Target, holo-[acyl-carrier-protein] synthase from Leifsonia xyli subsp. xyli: MIAGIGVDVVDLARFGRSLARTPALRDRLFTEAERGLPVHSLAARFAAKEALIKALGGSEGVRWHDLEIVSDEERNPAFVLRNVVERQALERGIAHIHVSMSHDAGIATAFVVLERDS

Starting design, a 79-residue minibinder: NNMTPSEKKKASLEFIAEWAKRNPEFKEVAEEMSSLATAEFDLVEAGDDDSHDVSASLFMKMEKYMSDKDFDQMQAILQ

Backbone model:
């Protein structure tokens, strides 16, 4: 059963400007494992984190580092949730988190689906 | 700037409200920005490091939705 859906779109040029203007944002928004990625990959991950927050229905108590995105062996993105957001997902019975990311035409976009078993 | 935290909070909320009047299609975004600005101020007063995550969230919404002019004016209030 679908328990939530979120979508977000990020302008690549504006996102790059944000990081250049305020270098601390990179450290705040992304884990050490994520920070080394190219700007377009970071923009897509930010879109994915925003989409997840939308799918959860809000960001209360959520920290950006607790929303890490990793790549599996096939280069598919997956969330690793920690702390408050991990507990919130468990309390809501969320069993699977699906994420897809893309960038093209000056945009990064992400789509998140939250799934309960029943 | 030399504003007190309370003056920054008030000025920030007033700026967002005026921005919302000029951008009625973004009413919900303006409400989110106002909530984030309030939360940031409260967390700073409490000495809570979560203020930094809230600040990043507010900053990214400003970048996404505000013109460069509006962003610069809002940033000047917050700094």
């Amino acid at each position: 059963m679908i328990a939530g859906i979120g979508v977000d779109v990020v302008d690549l040029a504006r996102f790059g400007r944000s990081l250049a203007r305020t270098p601390a944002l990179r450290d705040r928004l992304f884990t050490e494992a994520e920070r080394g990625l190219p700007v377009h990959s970071l923009a897509a991950r930010f879109a994915a984190k925003e989409a997840l927050i939308k799918a959860l229905g809000g960001s209360e108590g959520v920290r950006w580092h607790d929303l890490e995105i990793v790549s599996d062996e096939e280069r598919n993105p997956a969330f690793v949730l920690r702390n408050v957001v991990e507990r919130q997902a468990l309390e809501r019975g969320i069993a699977h988190i699906h994420v897809s990311m893309s960038h093209d035409a000056g945009i990064a976009t992400a789509f998140v689906v939250l799934e309960r078993d029943s | 700037n030399n504003m007190t935290p309370s003056e920054k909070k008030k000025a920030s909320l007033e700026f967002i409200a005026e921005w919302a009047k000029r951008n009625p299609e973004f009413k919900e975004v303006a409400e989110e920005m106002s909530s984030l600005a309030t939360a940031e101020f409260d967390l700073v007063e409490a000495g809570d490091d979560d203020s930094h995550d809230v600040s990043a969230s507010l900053f990214m919404k400003m970048e996404k939705y505000m013109s460069d002019k509006d962003f610069d004016q809002m940033q000047a209030i917050l700094q």

The target's site has a hydrophobic centre of Phe15, Leu25, Leu29 and Phe46. Around it lie Arg14, Arg17, Arg21, Arg28 and Trp64 on helices, Arg63 on a loop, and Asp8 and Val9 on a strand. The binder meets this surface with its third and fourth helices.

All effects on binding described here come from predicted structures, and none from an experiment. Each design mutates the binder and is compared with the parent, the best design so far.

What does K64N do in the binder's third helix?

Prediction: The design scores far below the parent. Binder Lys64 forms a salt bridge with target Asp8 and a hydrogen bond to the backbone of target Val9, though it also lies near the like charge of target Lys54. With asparagine, the binder cannot be placed reliably. A short, neutral side chain probably cannot replace lysine's reach and charge.

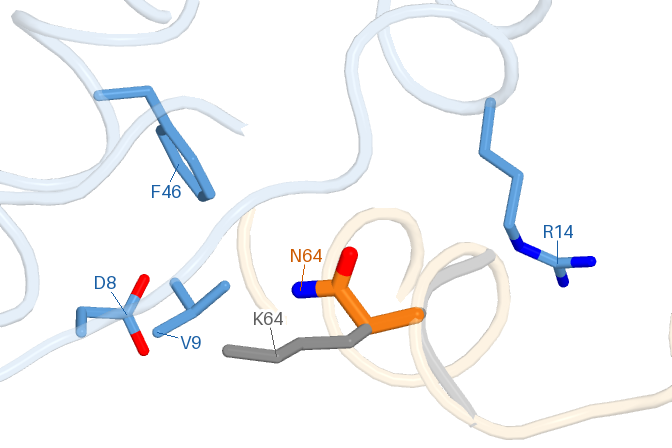
K64N is laid onto the parent's pose, with the old side chain gray, the new one orange, and target Asp8, Val9, Arg14 and Phe46 blue. The close-ups each come from a single predicted structure, whose polar contacts are dashed; some don't hold up in repeat predictions, and the text doesn't count them.

How do S57L and M60Y fare together?

Prediction: The pair lands far below the parent. Binder Ser57 hydrogen-bonds to target Trp64, while binder Met60 rests among target Phe15, Ser18, Leu25, Leu29 and Phe46. The mutated complex has no dependable structure. Leucine lacks serine's hydroxyl and tyrosine may crowd the hydrophobic centre, but their effects cannot be separated.

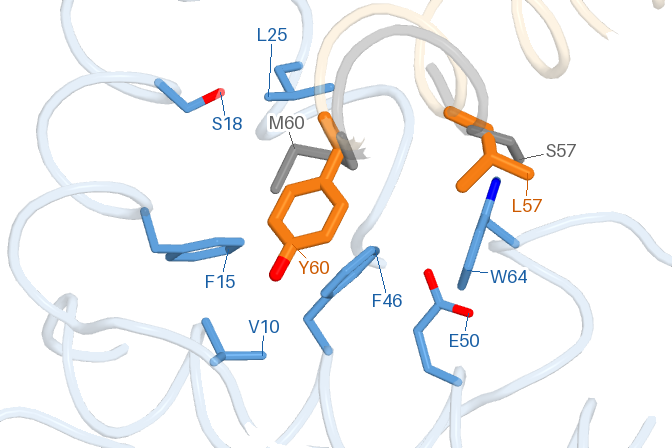
S57L and M60Y are shown with target Phe15, Leu25, Phe46 and Trp64.

What happens with K64H?

Prediction: It scores below the parent, and the binder's placement is again uncertain. Histidine is shorter than lysine and mostly uncharged, so it is probably a poor substitute in the links to target Asp8 and Val9.

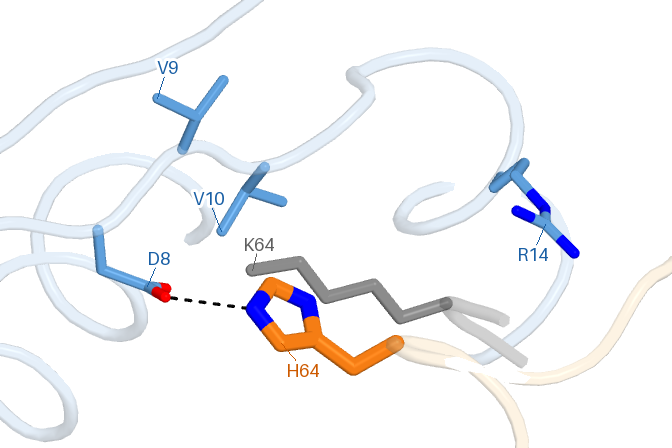
K64H is shown with target Asp8, Val9, Val10 and Arg14.

What about D50F, near the start of the third helix?

Prediction: This design scores far above the parent and replaces it. Binder Asp50 forms a salt bridge with target Arg63, whereas Phe50 lies against the target's loop at Gly61, Val62 and Arg63. Binder Asp49 and Asp53 take over the pairing with that arginine, and Asp53 gains a hydrogen bond to the backbone of target Trp64. Farther away, binder Lys64 is no longer near target Lys54, and binder Met66 loses a backbone hydrogen bond to target Arg14. The benefit may come from this rearrangement as much as from the ring.

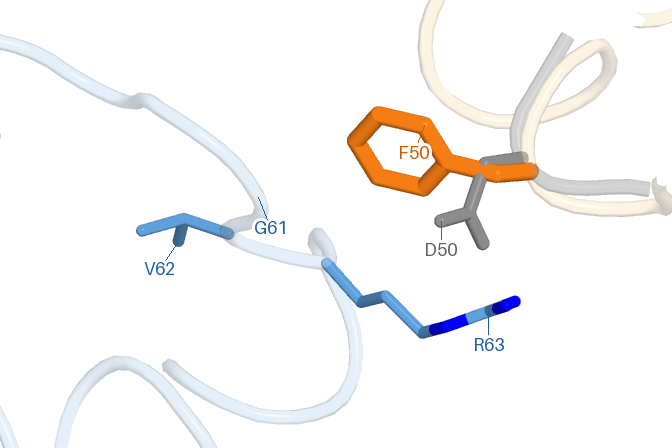
D50F is shown with target Gly61, Val62 and Arg63.

How does the binder respond to M60S?

Prediction: It falls far below the parent. Binder Met60 touches target Phe15, Leu25, Leu29 and Phe46. Serine keeps only Phe46 of these, while meeting target Trp64 and hydrogen-bonding to target Glu50. The binder shifts, and its Glu63 loses a salt bridge with target Arg17. A small polar residue seems unable to fill the hydrophobic centre.

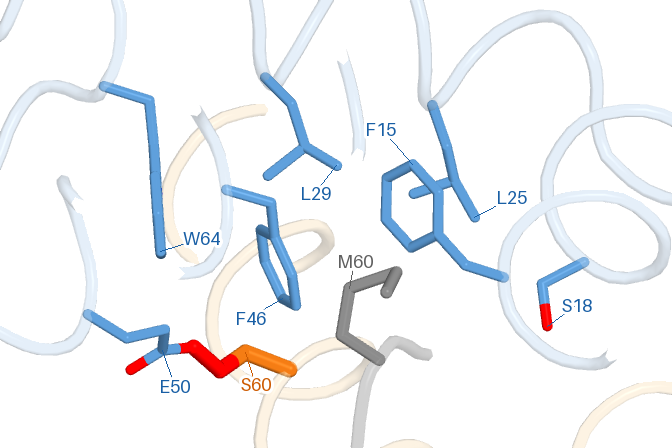
M60S is shown with target Phe15, Leu25, Leu29, Phe46, Glu50 and Trp64.

What follows from combining H52F and K64E?

Prediction: The combination scores below the parent. Binder Phe52 leans on target Arg28, as histidine does. In this parent, binder Lys64 only grazes target Asp8, Val9 and Arg14, and glutamate grazes Arg14 alone. An acid near target Asp8 may be unfavorable, but the contacts change little and neither mutation is tested alone.

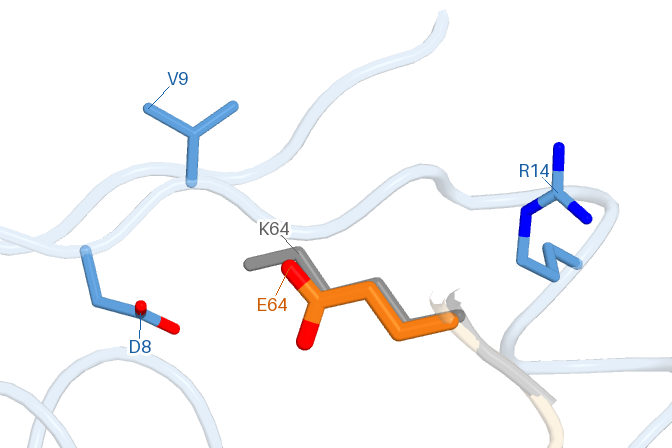
K64E is shown with target Asp8, Val9 and Arg14.

What does F71I do in the fourth helix?

Prediction: It scores about level with the parent and is not kept. Isoleucine rests against target Arg21 as phenylalanine does, so that contact does not appear to need a ring. Binder Gln75 also reaches this arginine, perhaps offsetting the salt bridges that binder Glu63 and Asp68 lose with target Arg17.

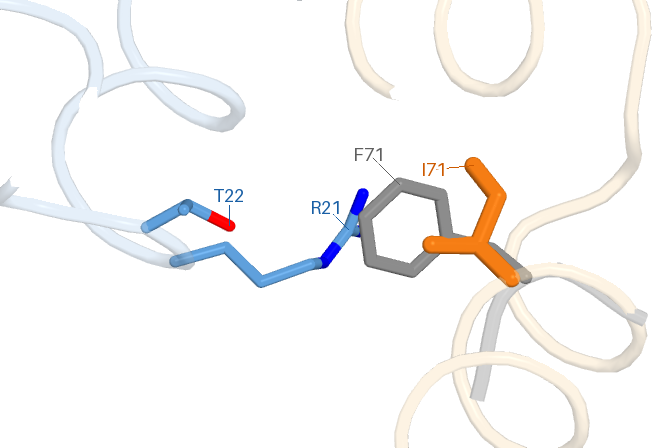
F71I is shown with target Arg21 and Thr22.

How does F50L compare?

Prediction: The two designs score about the same, and Phe50 stays. Leucine touches target Gly61 and Arg63 but misses Val62. Binder Asp53 gains a salt bridge with target Arg28, while binder Phe59 loses contact with target Leu25. The ring at binder position 50 looks dispensable.

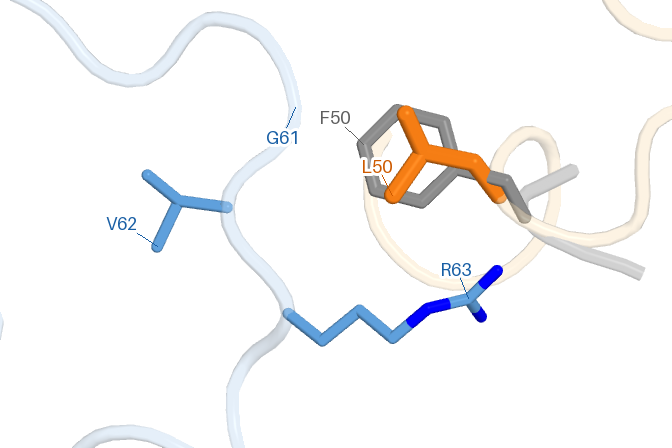
F50L is shown with target Gly61, Val62 and Arg63.

What comes of E63G, late in the third helix?

Prediction: The design scores above the parent and is carried forward. Binder Glu63 forms salt bridges with target Arg17 and Arg21 and touches target Ser18. Glycine gives these up, keeping only the backbone hydrogen bond to target Arg14. However, binder Met66 regains its backbone hydrogen bond to that same arginine, and binder Asp68 adds packing and a backbone hydrogen bond with target Arg21. Removing the side chain may let the neighboring loop and fourth helix settle closer to the target.

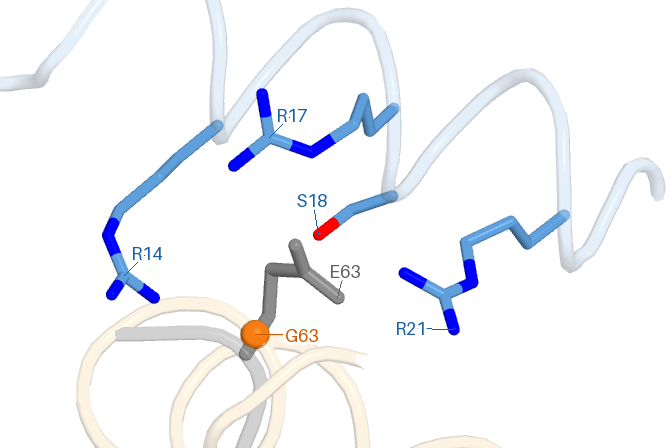
E63G is shown with target Arg14, Arg17, Ser18 and Arg21.

Where does D72I rank?

Prediction: It comes out roughly even with the parent, which stays. The salt bridge from binder Asp72 to target Arg21 gives way to a glancing contact. Binder Asp68 loses its backbone hydrogen bond to that arginine but now presses against target Arg17. The bridge may be expendable because Asp68 also offers Arg21 a negative charge.

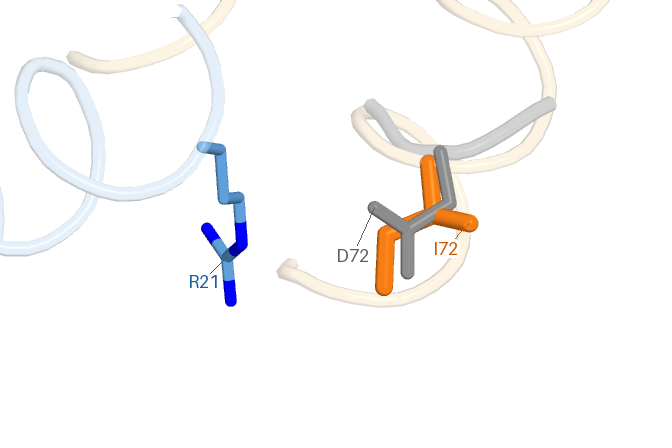
D72I is shown with target Arg21.

What is the effect of S55E?

Prediction: The design scores much like the parent and is set aside. Binder Ser55 hydrogen-bonds to target Arg28, whereas glutamate only brushes it, and binder Ala56 loses contact with target Leu29. An acid placed near an arginine does not necessarily form a salt bridge.

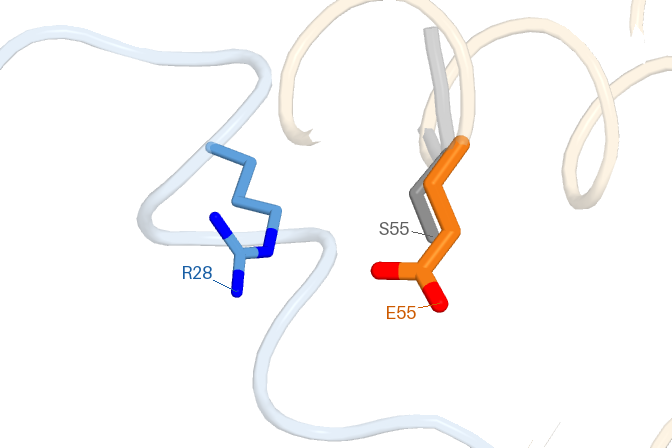
S55E is shown with target Arg28.

And H52V, one helical turn away?

Prediction: It scores on a par with the parent, so His52 remains. Both side chains lie against target Arg28, suggesting that this contact does not depend on histidine's ring. Binder Gln75 loses a hydrogen bond to the backbone of target Arg21 at no evident cost.

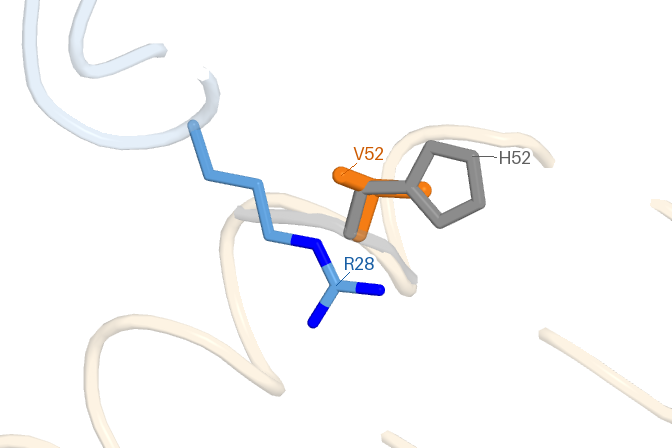
H52V is shown with target Arg28.

What happens when F50K introduces a positive charge?

Prediction: The ranking is essentially unchanged, and the parent stays. Lysine keeps contact with target Arg63, despite their like charges, but loses target Gly61 and Val62. Binder Lys64 recovers its salt bridge with target Asp8. Broad coverage of the target's loop seems unnecessary.

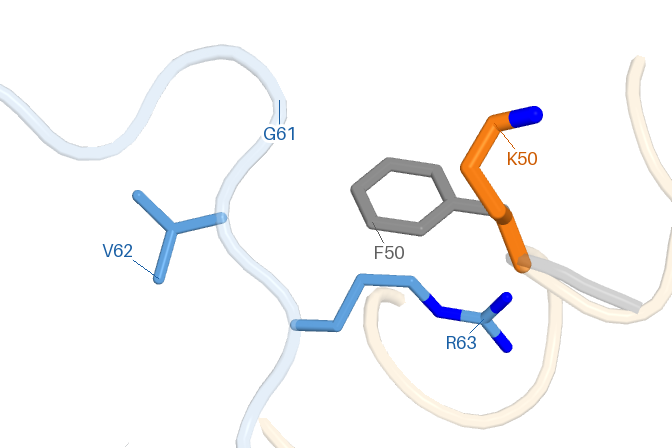
F50K is shown with target Gly61, Val62 and Arg63.

How does M60F fare in the hydrophobic centre?

Prediction: It scores far below the parent. Phenylalanine retains methionine's contacts with target Phe15 and Phe46 but loses target Leu25 and Leu29, the same leucines that serine loses. Being hydrophobic is apparently not enough. Methionine's flexible, unbranched chain probably follows a shape that a rigid ring cannot.

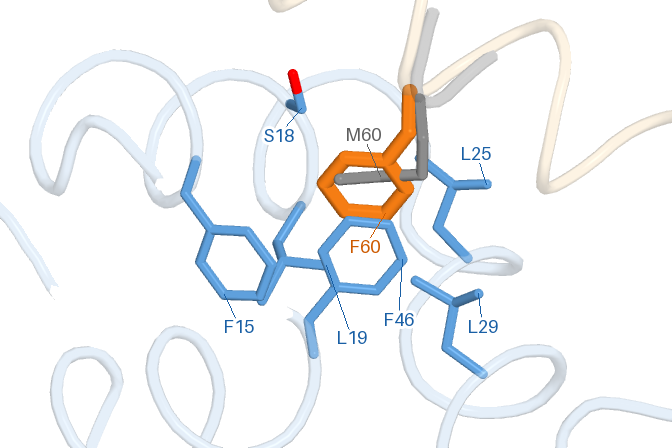
M60F is shown with target Phe15, Leu25, Leu29 and Phe46.

What do D68E and F71Y do together in the fourth helix?

Prediction: The pair scores above the parent, and both mutations are kept. Binder Glu68 preserves aspartate's salt bridges with target Arg17 and Arg21 and now lies against both, though the backbone hydrogen bond to Arg21 goes. Binder Tyr71 keeps the ring's contact with target Arg21, adds target Ser18 and hydrogen-bonds to target Thr22. The longer acid and the new hydroxyl both plausibly suit this polar edge, but neither can be credited alone.

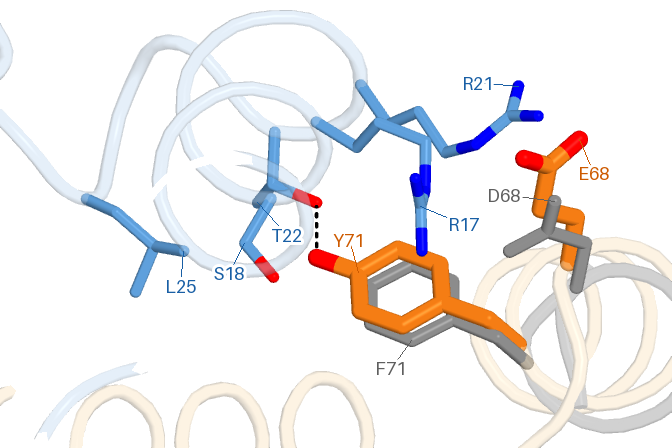
D68E and F71Y are shown with target Arg17, Ser18, Arg21 and Thr22.

What is the outcome of D53W?

Prediction: The design drops far below the parent. Binder Asp53 forms a salt bridge with target Arg63 and backbone-involving hydrogen bonds with target Trp64. Tryptophan still touches both and extends to target Arg28 and His65, but makes none of those polar links. Wider contact seems a poor exchange for matched charge and hydrogen bonding.

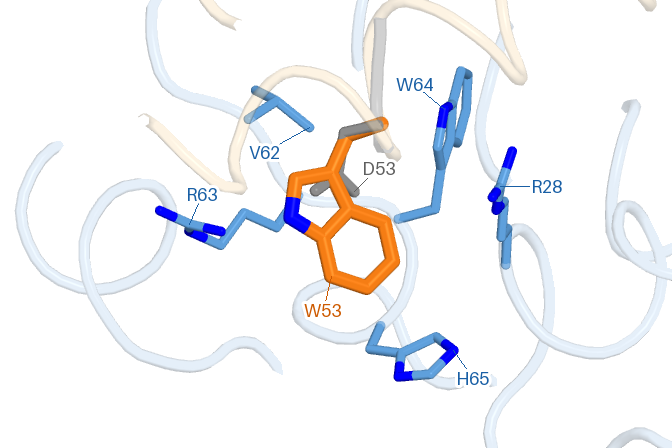
D53W is shown with target Arg28, Arg63, Trp64 and His65.

How does a design with F50M and Y65R compare?

Prediction: It scores about even with the parent, and neither mutation is kept. Binder Met50 covers target Gly61, Val62 and Arg63 as phenylalanine does, and binder position 65 only skims target Arg14 with either side chain. Binder Lys64 loses a backbone hydrogen bond to that arginine, and binder Glu68 its salt bridge with target Arg21, without an evident net penalty.

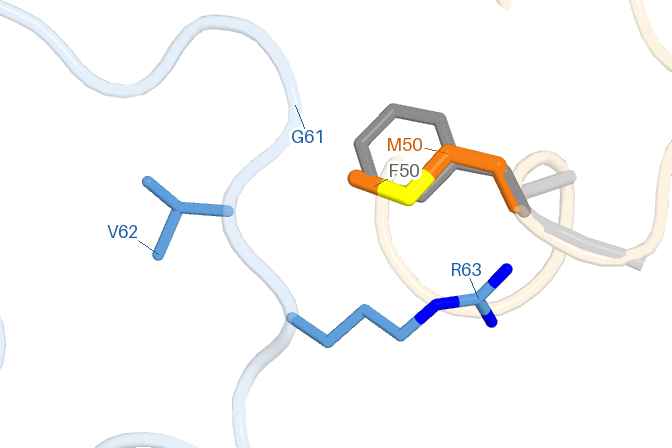
F50M is shown with target Gly61, Val62 and Arg63.

What results from D53P with F59G?

Prediction: This pair scores far below the parent, and no trustworthy arrangement of the complex emerges. Proline removes the acid that pairs with target Arg63, and glycine removes the ring that rests on target Thr22 and Leu25. Both can also destabilize a helix, so either or both may be responsible.

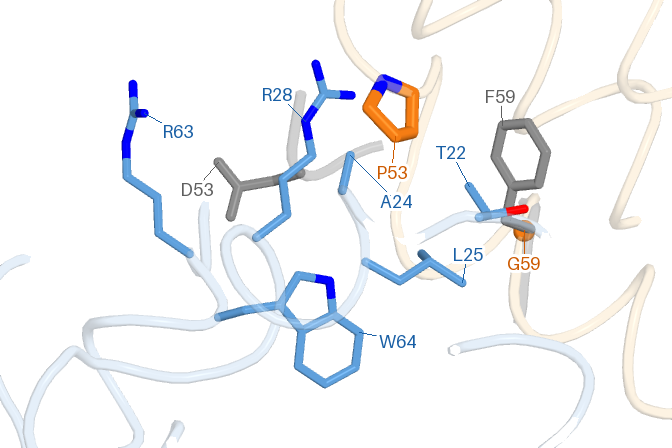
D53P and F59G are laid onto the parent's pose beside target Thr22, Leu25, Arg63 and Trp64.

What happens when F50E introduces a negative charge?

Prediction: The design scores about level with the parent, which stays. Of the target's loop, glutamate touches only Arg63, while binder Ala56 gains contact with target Arg28. Since leucine, lysine and glutamate all match phenylalanine, neither hydrophobicity nor charge explains the earlier gain from D50F. Removing aspartate itself may be what matters, perhaps because it suits a helix poorly, though the contacts do not settle this.

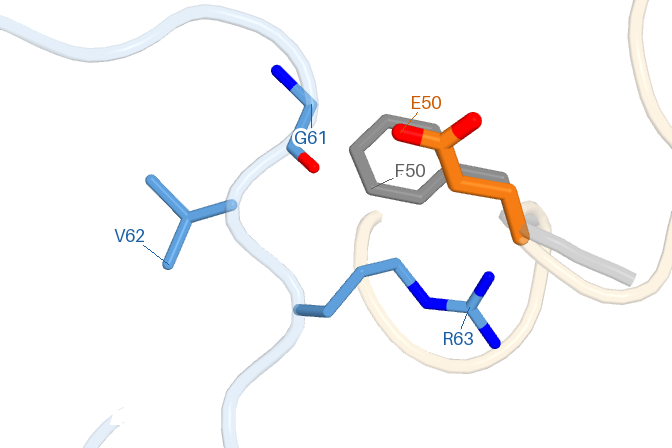
F50E is shown with target Gly61, Val62 and Arg63.

The best design overall carries D50F, E63G, D68E and F71Y. It scores far above the start, and its interface is predicted with confidence.

Final sequence: NNMTPSEKKKASLEFIAEWAKRNPEFKEVAEEMSSLATAEFDLVEAGDDFSHDVSASLFMKMGKYMSEKDYDQMQAILQ

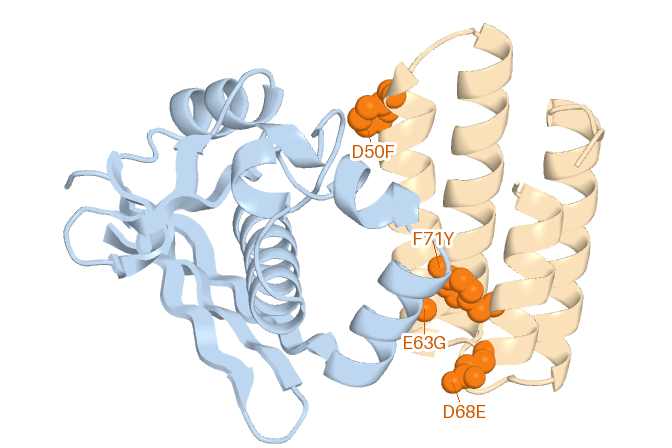
The whole final complex shows the target in pale blue and the binder in pale orange, with side chains that differ from the start as orange spheres.

What does this target want from a binder?

The predictions favor a helix that sets binder Met60 into the hydrophobic centre and binder Asp53 against target Arg63 and Trp64. Binder Ser57 and Phe59 support these with a hydrogen bond and packing, though neither is tested alone. At the helix's far end, they favor binder Gly63 and Lys64, whose backbones meet target Arg14. On the fourth helix, binder Glu68 and Tyr71 together suit the edge formed by target Arg17, Ser18, Arg21 and Thr22.

Binder position 50 accepts every replacement tried for aspartate, and positions 52, 55 and 72 tolerate the single mutations made there. The predictions argue against aspartate at binder position 50, a small polar residue or a ring at 60, tryptophan at 53, asparagine or histidine at 64, and proline at 53 combined with glycine at 59.